# Reading a Minibinder Interface, Edit by Edit

The target, from a sensory box histidine kinase/response regulator: MSKRALVIEDNELVRETLKALLEFLNFEVITAENGEIALEKFVSQLNSNNFFDVILVDLVMPGMSGKEVIQELKKYDPNVNALISSGYFNDSSIVEYEKLGFKGVLNKPYTLEELKEVLKKLNLI

The starting minibinder: MTKEEMIEKYSRLWAVDRDFMRRLVEELIARFGEAGLAALFEEFPDIFAREFRRLDAKDKRRRQ

Folding the sequences together gives this model.
Amino acid sequence: MSKRALVIEDNELVRETLKALLEFLNFEVITAENGEIALEKFVSQLNSNNFFDVILVDLVMPGMSGKEVIQELKKYDPNVNALISSGYFNDSSIVEYEKLGFKGVLNKPYTLEELKEVLKKLNLI
Amino acid sequence: MTKEEMIEKYSRLWAVDRDFMRRLVEELIARFGEAGLAALFEEFPDIFAREFRRLDAKDKRRRQ
């Protein structure tokens, strides 16, 4: 059973690397370089009854932040699972993001094993 | 393997411009860490070879 992921990442190299890693983990992957494109692709897929099992998004991006993107996506699908990545988290930031419905956090830098661990906790691999 | 060792080894192995390889490695180290990236290169060499050669060619065109 193939799981579906949306990767929202403004850096092309990182975006394509994450796509390749998730495809290795048997995900179907759609990428977006910014929040506006992510929203368009998310809504298009939703209108075709193609739901995402997980969204990976950086907290800090040009234009829409990762927080803003997920808040918009939840208007269309309140059950969306989102993983947020950042170069810095503390305990209060983690609690804040959990209240917003983020299902996991990834402190940069993170390893493939750490990514796998978060996905396993979500029963996606 | 250190950052400098990765740059030296893989720029030669994958025929990617050394200065561009440095930029790619530094970007990926920021996401995955030095040891993590070295492990990724060892586990998925064909994926990175293809992607890095593609990006190197794209970068050369932009500089022209």

The site centres on a helical stretch of the target, where acidic Glu12 and Glu16 lie alongside Leu13, Val14, Thr17, Leu18, Ala20, Leu21 and Phe24. Nearby are the target's loop residues Asn11, Lys108, Pro109 and Tyr110, and the helical Leu112. All structures and binding outcomes here are computed, not measured.

## 1. A30W

Problem: Ala30, in the binder's second helix, only grazes target Lys108 and Pro109. Say we introduce A30W. Gain, loss, or no real change in binding?

Solution: A predicted loss, so alanine stays. Tryptophan makes the same marginal contacts despite its bulk, and these do not explain the drop.

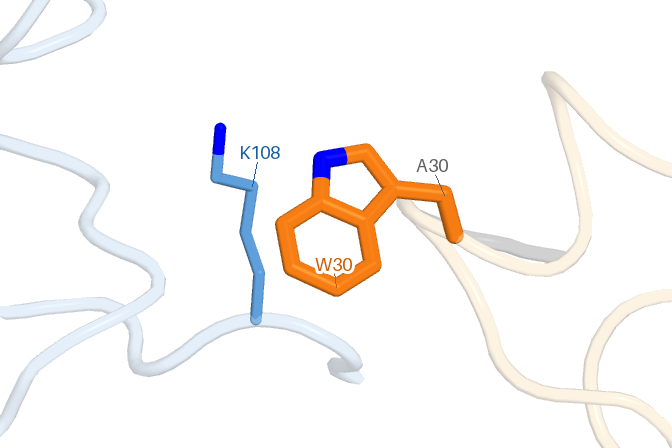
A30W near target Lys108, with the old side chain gray, the new one orange and the target's residues blue. The close-ups each come from a single predicted structure, whose polar contacts are dashed; the text follows the consensus of the predictions, so the two can differ.

## 2. F32W

Problem: Phe32, also in the binder's second helix, nestles against target Thr17, Leu18, Leu21 and Tyr110. Is the F32W variant an upgrade or a downgrade?

Solution: A large predicted downgrade, with no reliable bound arrangement. The larger ring probably does not fit the space.

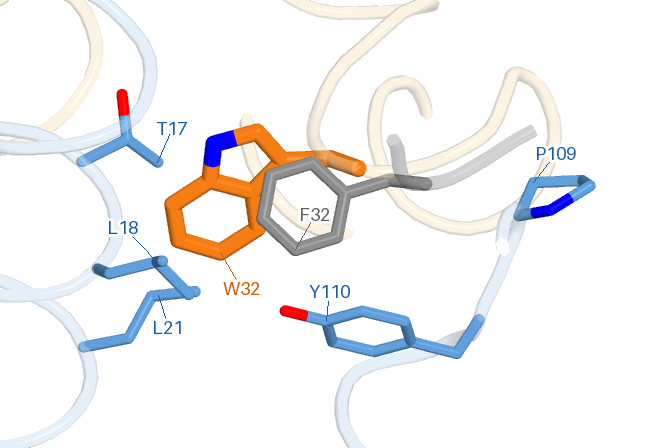
F32W overlaid on the earlier pose, with target Thr17, Leu18, Leu21 and Tyr110.

## 3. F32Q

Problem: Would you expect F32Q, which offers those same target residues a flexible amide, to help the binder engage?

Solution: No, it is predicted to hinder engagement severely, and the binder's placement becomes uncertain. Polar glutamine is likely a poor match for this mostly hydrophobic patch.

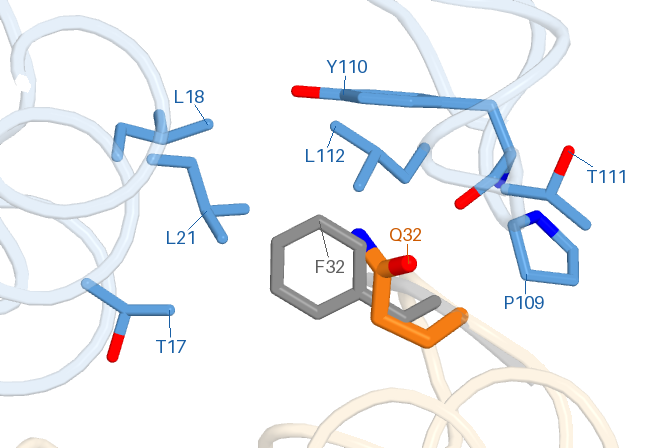
F32Q overlaid on the earlier pose, with target residues including Leu18, Leu21 and Tyr110.

## 4. R31A

Problem: Arg31, in the binder's second helix, forms salt bridges with target Glu9 and Asp58. It also touches target Val14, like-charged Lys108 and Tyr110, with hydrogen bonds to the last. After R31A, how well does this binder bind?

Solution: About as well as before, by prediction, and the edit is not kept. Alanine retains the Val14 contact and the backbone hydrogen bond to Tyr110. Relief from charge repulsion may offset the lost interactions.

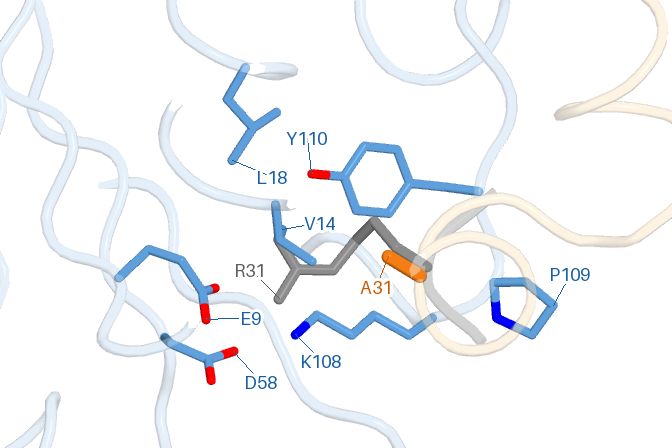
R31A with target residues including Glu9, Val14, Asp58, Lys108 and Tyr110.

## 5. G33I

Problem: Gly33, in a binder loop, brushes target Pro109. Is G33I an improvement or a regression over the best design so far?

Solution: A large predicted regression, leaving no dependable model of the complex. The loop may need a backbone shape that glycine allows and branched isoleucine resists.

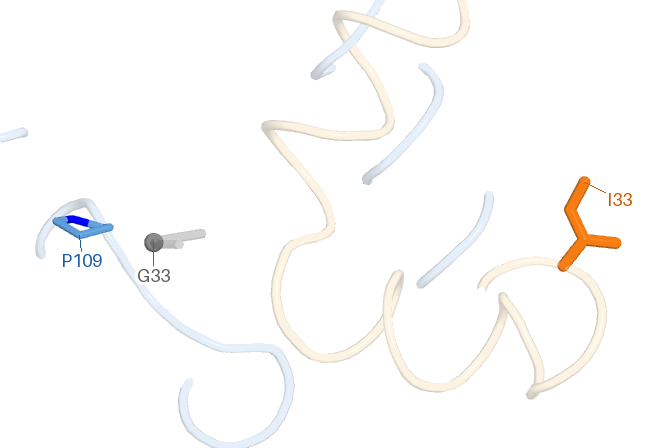
G33I overlaid on the earlier pose, beside target Pro109.

## 6. A30V/R54E

Problem: Binder Ala30 skims target Lys108 and Pro109, while Arg54, in the binder's fourth helix, forms a salt bridge with target Glu12. Say we make A30V/R54E. Gain, loss, or no real change?

Solution: No real change is predicted, and neither edit is kept. Val30 stays peripheral and Glu54 finds no lasting partner. Binder Phe20, Glu27 and Ile47 gain contacts with target Leu13, Asn11 and Phe24, respectively. Meanwhile binder Leu28 leaves target Leu13, and binder Phe32 leaves target Thr17 and Leu18. These shifts may cancel, but the edits' effects cannot be separated.

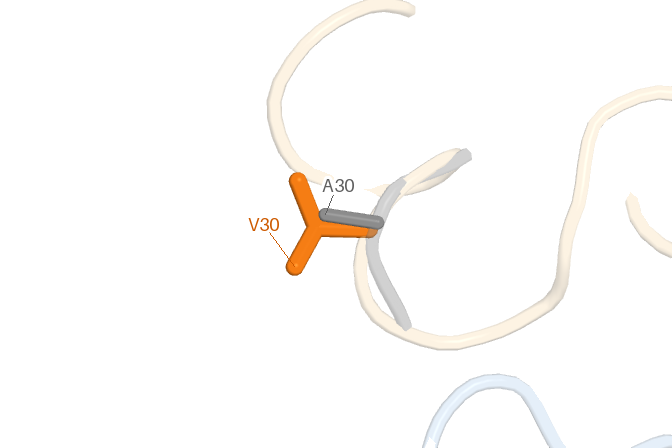
A30V, with no target residue near enough to be drawn.

## 7. F32H

Problem: F32H puts a smaller aromatic ring where binder Phe32 meets target Thr17, Leu18, Leu21 and Tyr110. Upgrade or downgrade?

Solution: A steep predicted downgrade, again without a trustworthy pose. Taken with tryptophan and glutamine, histidine suggests that the patch needs both phenylalanine's size and its nonpolar character.

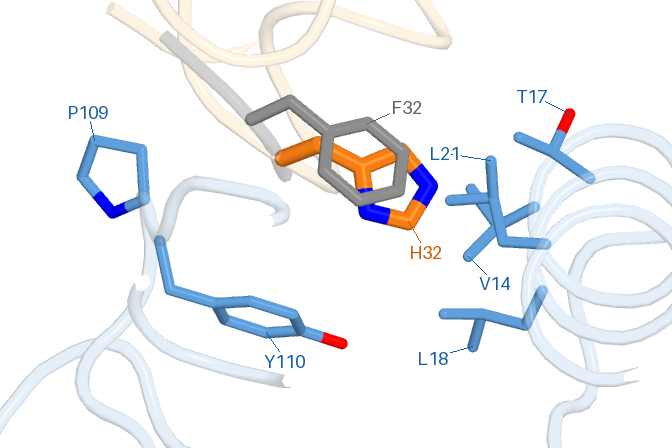
F32H overlaid on the earlier pose, with target residues including Thr17, Leu18, Leu21 and Tyr110.

## 8. L24G/E27T

Problem: In the binder's second helix, Leu24 rests on target Leu13, and Glu27 lightly contacts target Asn11, Leu13 and Val14. Would you expect L24G/E27T to help?

Solution: Yes, it is predicted to help greatly, and this becomes the best design so far. Gly24 hardly reaches Leu13, and Thr27 only grazes Asn11 and Val14, so the contacts do not explain the gain. Smaller side chains might let the helix settle more comfortably, but neither edit can be credited alone.

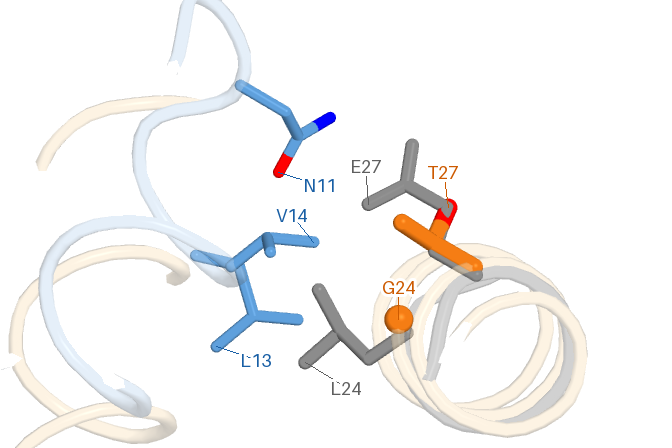
L24G/E27T with target Asn11, Leu13 and Val14.

## 9. F44G

Problem: Phe44 reaches from a binder loop to target Leu21, Phe24 and Leu112. After F44G, how well does this binder bind?

Solution: Far less well, the prediction says, and no convincing complex emerges. Removing the ring probably strips away a hydrophobic anchor and may loosen the loop.

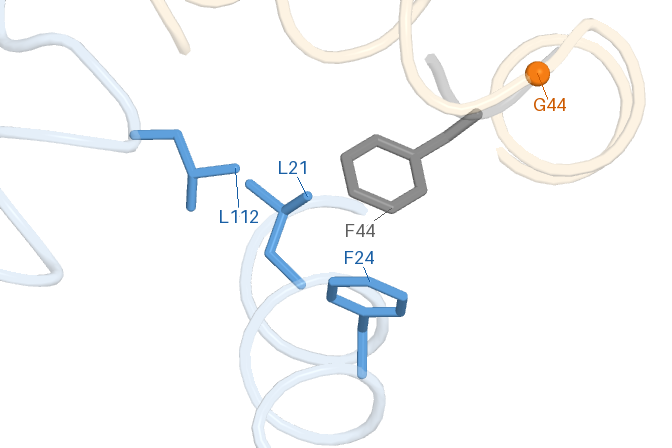
F44G overlaid on the earlier pose, with target Leu21, Phe24 and Leu112.

## 10. L55K

Problem: Leu55, in the binder's fourth helix, lies against target Glu12 and Leu13. Is L55K an improvement or a regression?

Solution: A large predicted regression. Lysine keeps both contacts and adds a salt bridge to Glu12, so the contacts alone would mislead us. Perhaps holding a charge beside Leu13 costs more than the bridge returns.

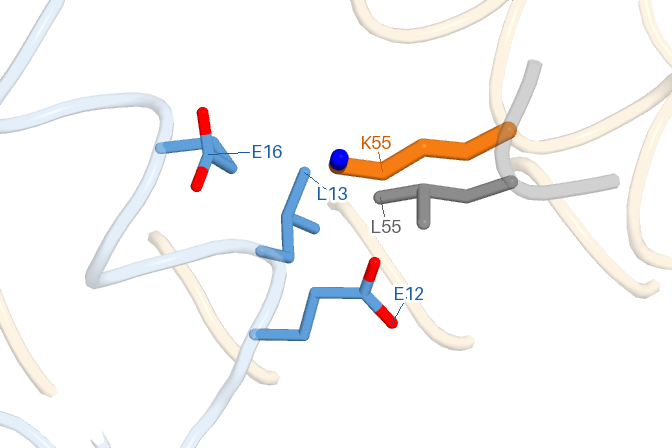
L55K with target Glu12, Leu13 and Glu16.

## 11. F48Y

Problem: Phe48, in the binder's fourth helix, presses against target Thr17. Say we add a hydroxyl with F48Y. Gain, loss, or no real change?

Solution: A heavy predicted loss, and the binder cannot be placed reliably. The hydroxyl may lack room or a hydrogen-bond partner.

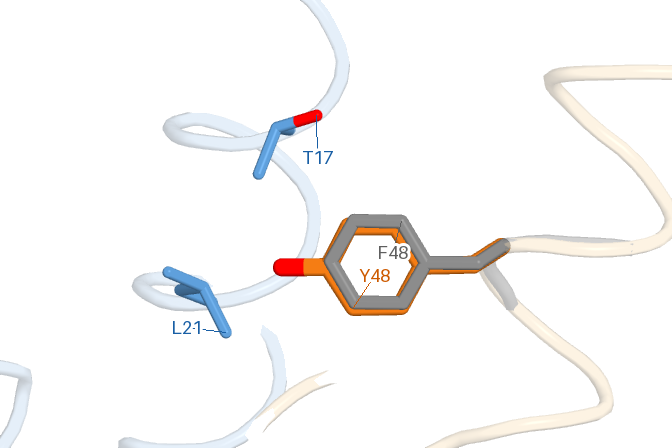
F48Y overlaid on the earlier pose, with target Thr17 and Leu21.

## 12. L40M

Problem: Leu40, in the binder's third helix, contacts target Leu21 and Leu112. Is L40M an upgrade or a downgrade?

Solution: Neither; a predicted sideways move, so leucine stays. Methionine reaches the same leucines, suggesting that a similarly sized hydrophobic chain can serve.

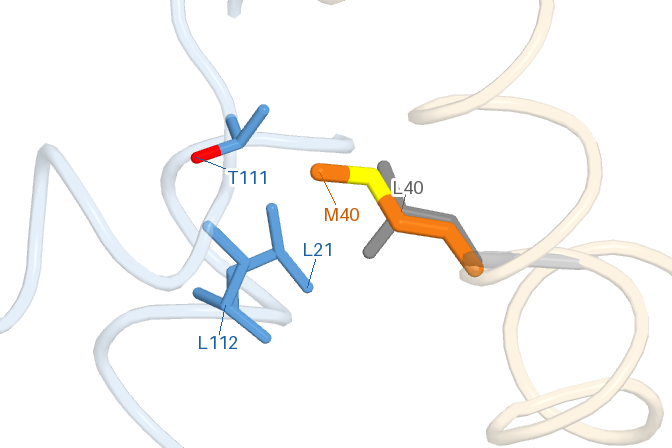
L40M with target Leu21, Thr111 and Leu112.

## 13. K58R

Problem: Lys58, in the binder's fourth helix, forms a salt bridge with target Glu12. Would you expect K58R to help?

Solution: No, computed engagement seems unaffected, and lysine remains. Arginine makes the same bridge, so either positive side chain appears adequate.

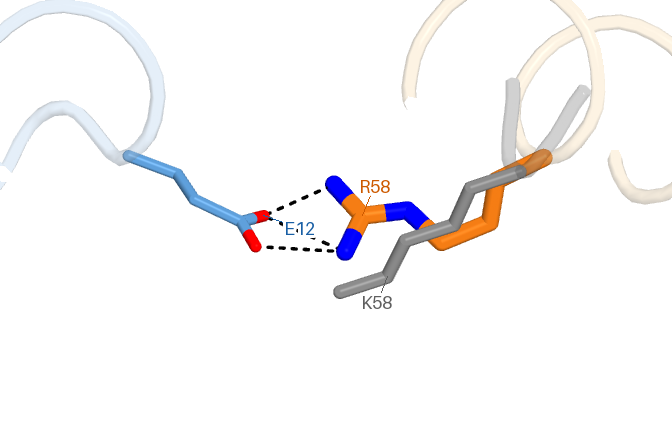
K58R with target Glu12.

## 14. R31V

Problem: Binder Arg31 still pairs with target Glu9 and Asp58 and touches target Val14, Lys108 and Tyr110. After R31V, how well does this binder bind?

Solution: Better than before, by prediction, and the edit joins the best design so far. Valine gives up the salt bridges but sits against Val14 and Tyr110, keeping the backbone hydrogen bond. Like alanine, it removes the charge near Lys108. Its packing with Tyr110 may make the difference, although alanine was tried before L24G/E27T.

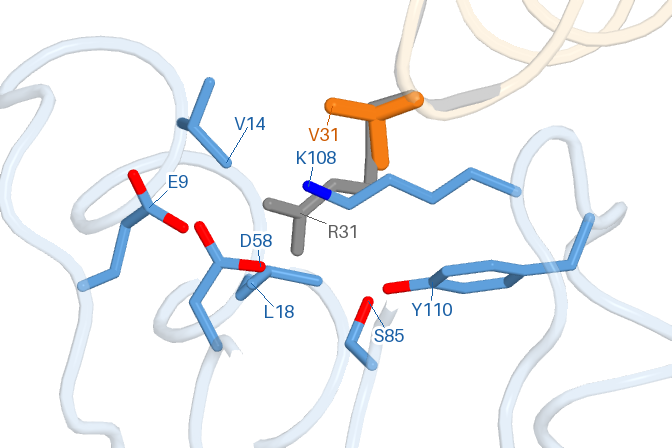
R31V with target residues including Glu9, Val14, Asp58, Lys108 and Tyr110.

## 15. A30E

Problem: Binder Ala30 sits at the fringe of target Lys108 and Pro109. Is the acidic A30E variant an improvement or a regression?

Solution: Neither; it is predicted to perform on par and is set aside. Glutamate stays at the fringe, forming no salt bridge with Lys108.

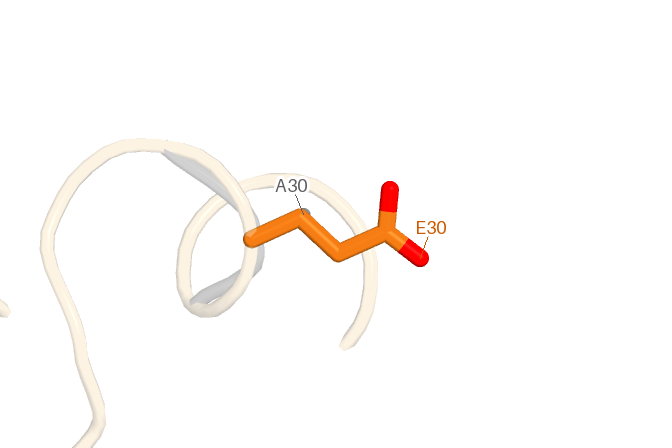
A30E, with no target residue within drawing range.

## 16. E51I

Problem: Glu51, in the binder's fourth helix, lies close to the similarly negative target Glu16. Say we introduce E51I. Gain, loss, or no real change?

Solution: A predicted gain, which is carried forward. Isoleucine leans against Glu16, although binder Ile47 loses touch with target Ala20. Exchanging repulsion for packing is the likely benefit.

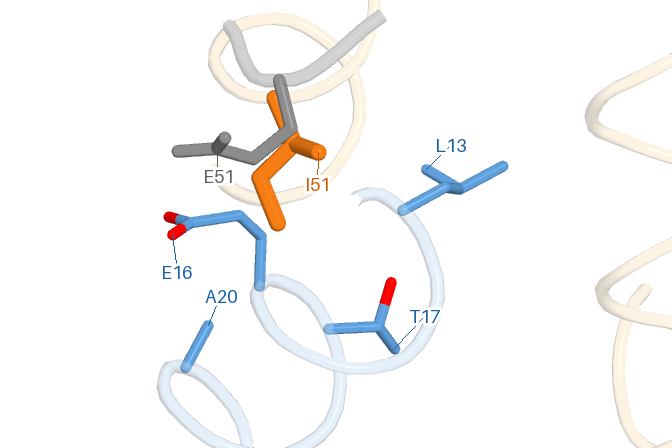
E51I with target Leu13, Glu16, Thr17 and Ala20.

## 17. L55A

Problem: Binder Leu55 touches target Glu12 and Leu13. Is trimming it with L55A an upgrade or a downgrade?

Solution: Neither; predicted binding holds level, and leucine stays. Alanine keeps only the Leu13 contact. Binder Phe20 and Val31 pick up target Leu13 and Lys108, respectively, while binder Leu28 loses target Thr17 and binder Arg54 loses its current salt-bridge partner, target Glu16. The interface seems to adjust to a smaller residue here more readily than to lysine.

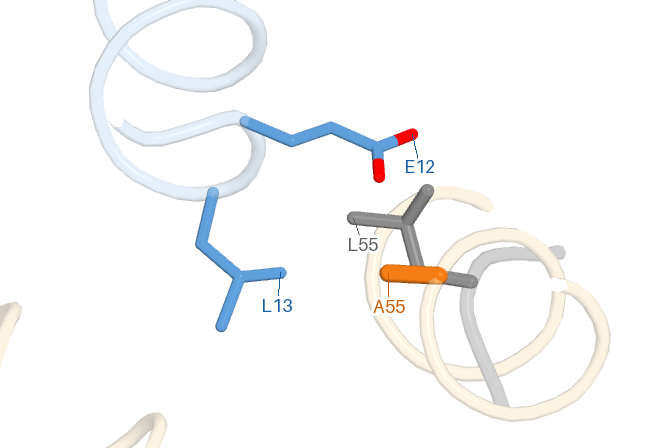
L55A with target Glu12 and Leu13.

## What this target wants

The best design overall carries L24G/E27T/R31V/E51I: MTKEEMIEKYSRLWAVDRDFMRRGVETLIAVFGEAGLAALFEEFPDIFARIFRRLDAKDKRRRQ

It is predicted to bind far better than the start, and its interface is modelled with confidence.

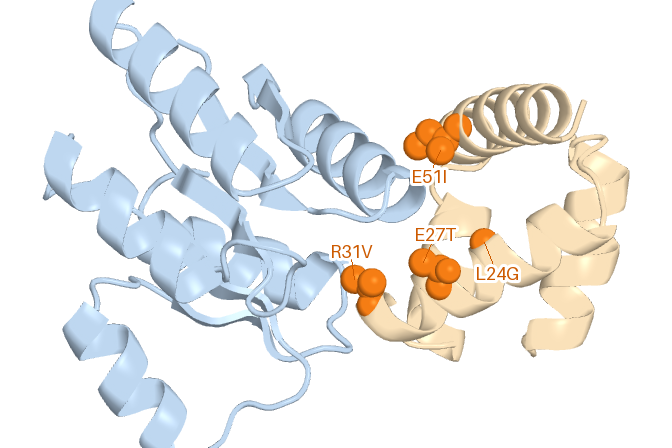
The final complex, with the target pale blue, the binder pale orange and side chains that differ from the start as orange spheres.

The predictions favor a hydrophobic centre built on binder Phe32, Phe44 and Phe48, covering target Thr17, Leu18, Leu21, Phe24, Tyr110 and Leu112. Binder Leu28 and Phe52 add contact with target Leu13, though neither was varied, and position 40 accepts leucine or methionine.

Around that centre, they favor branched nonpolar residues at binder positions 31 and 51 over charges that face like charges, along with the Gly24/Thr27 pair. Binder position 55 accepts leucine or alanine, and either lysine or arginine at 58 pairs with target Glu12.

They disfavor replacing the binder's central phenylalanines, even with other aromatics at 32 and 48, and putting tryptophan at 30, isoleucine at 33 or lysine at 55. On this surface, an extra salt bridge is no guarantee of better predicted binding.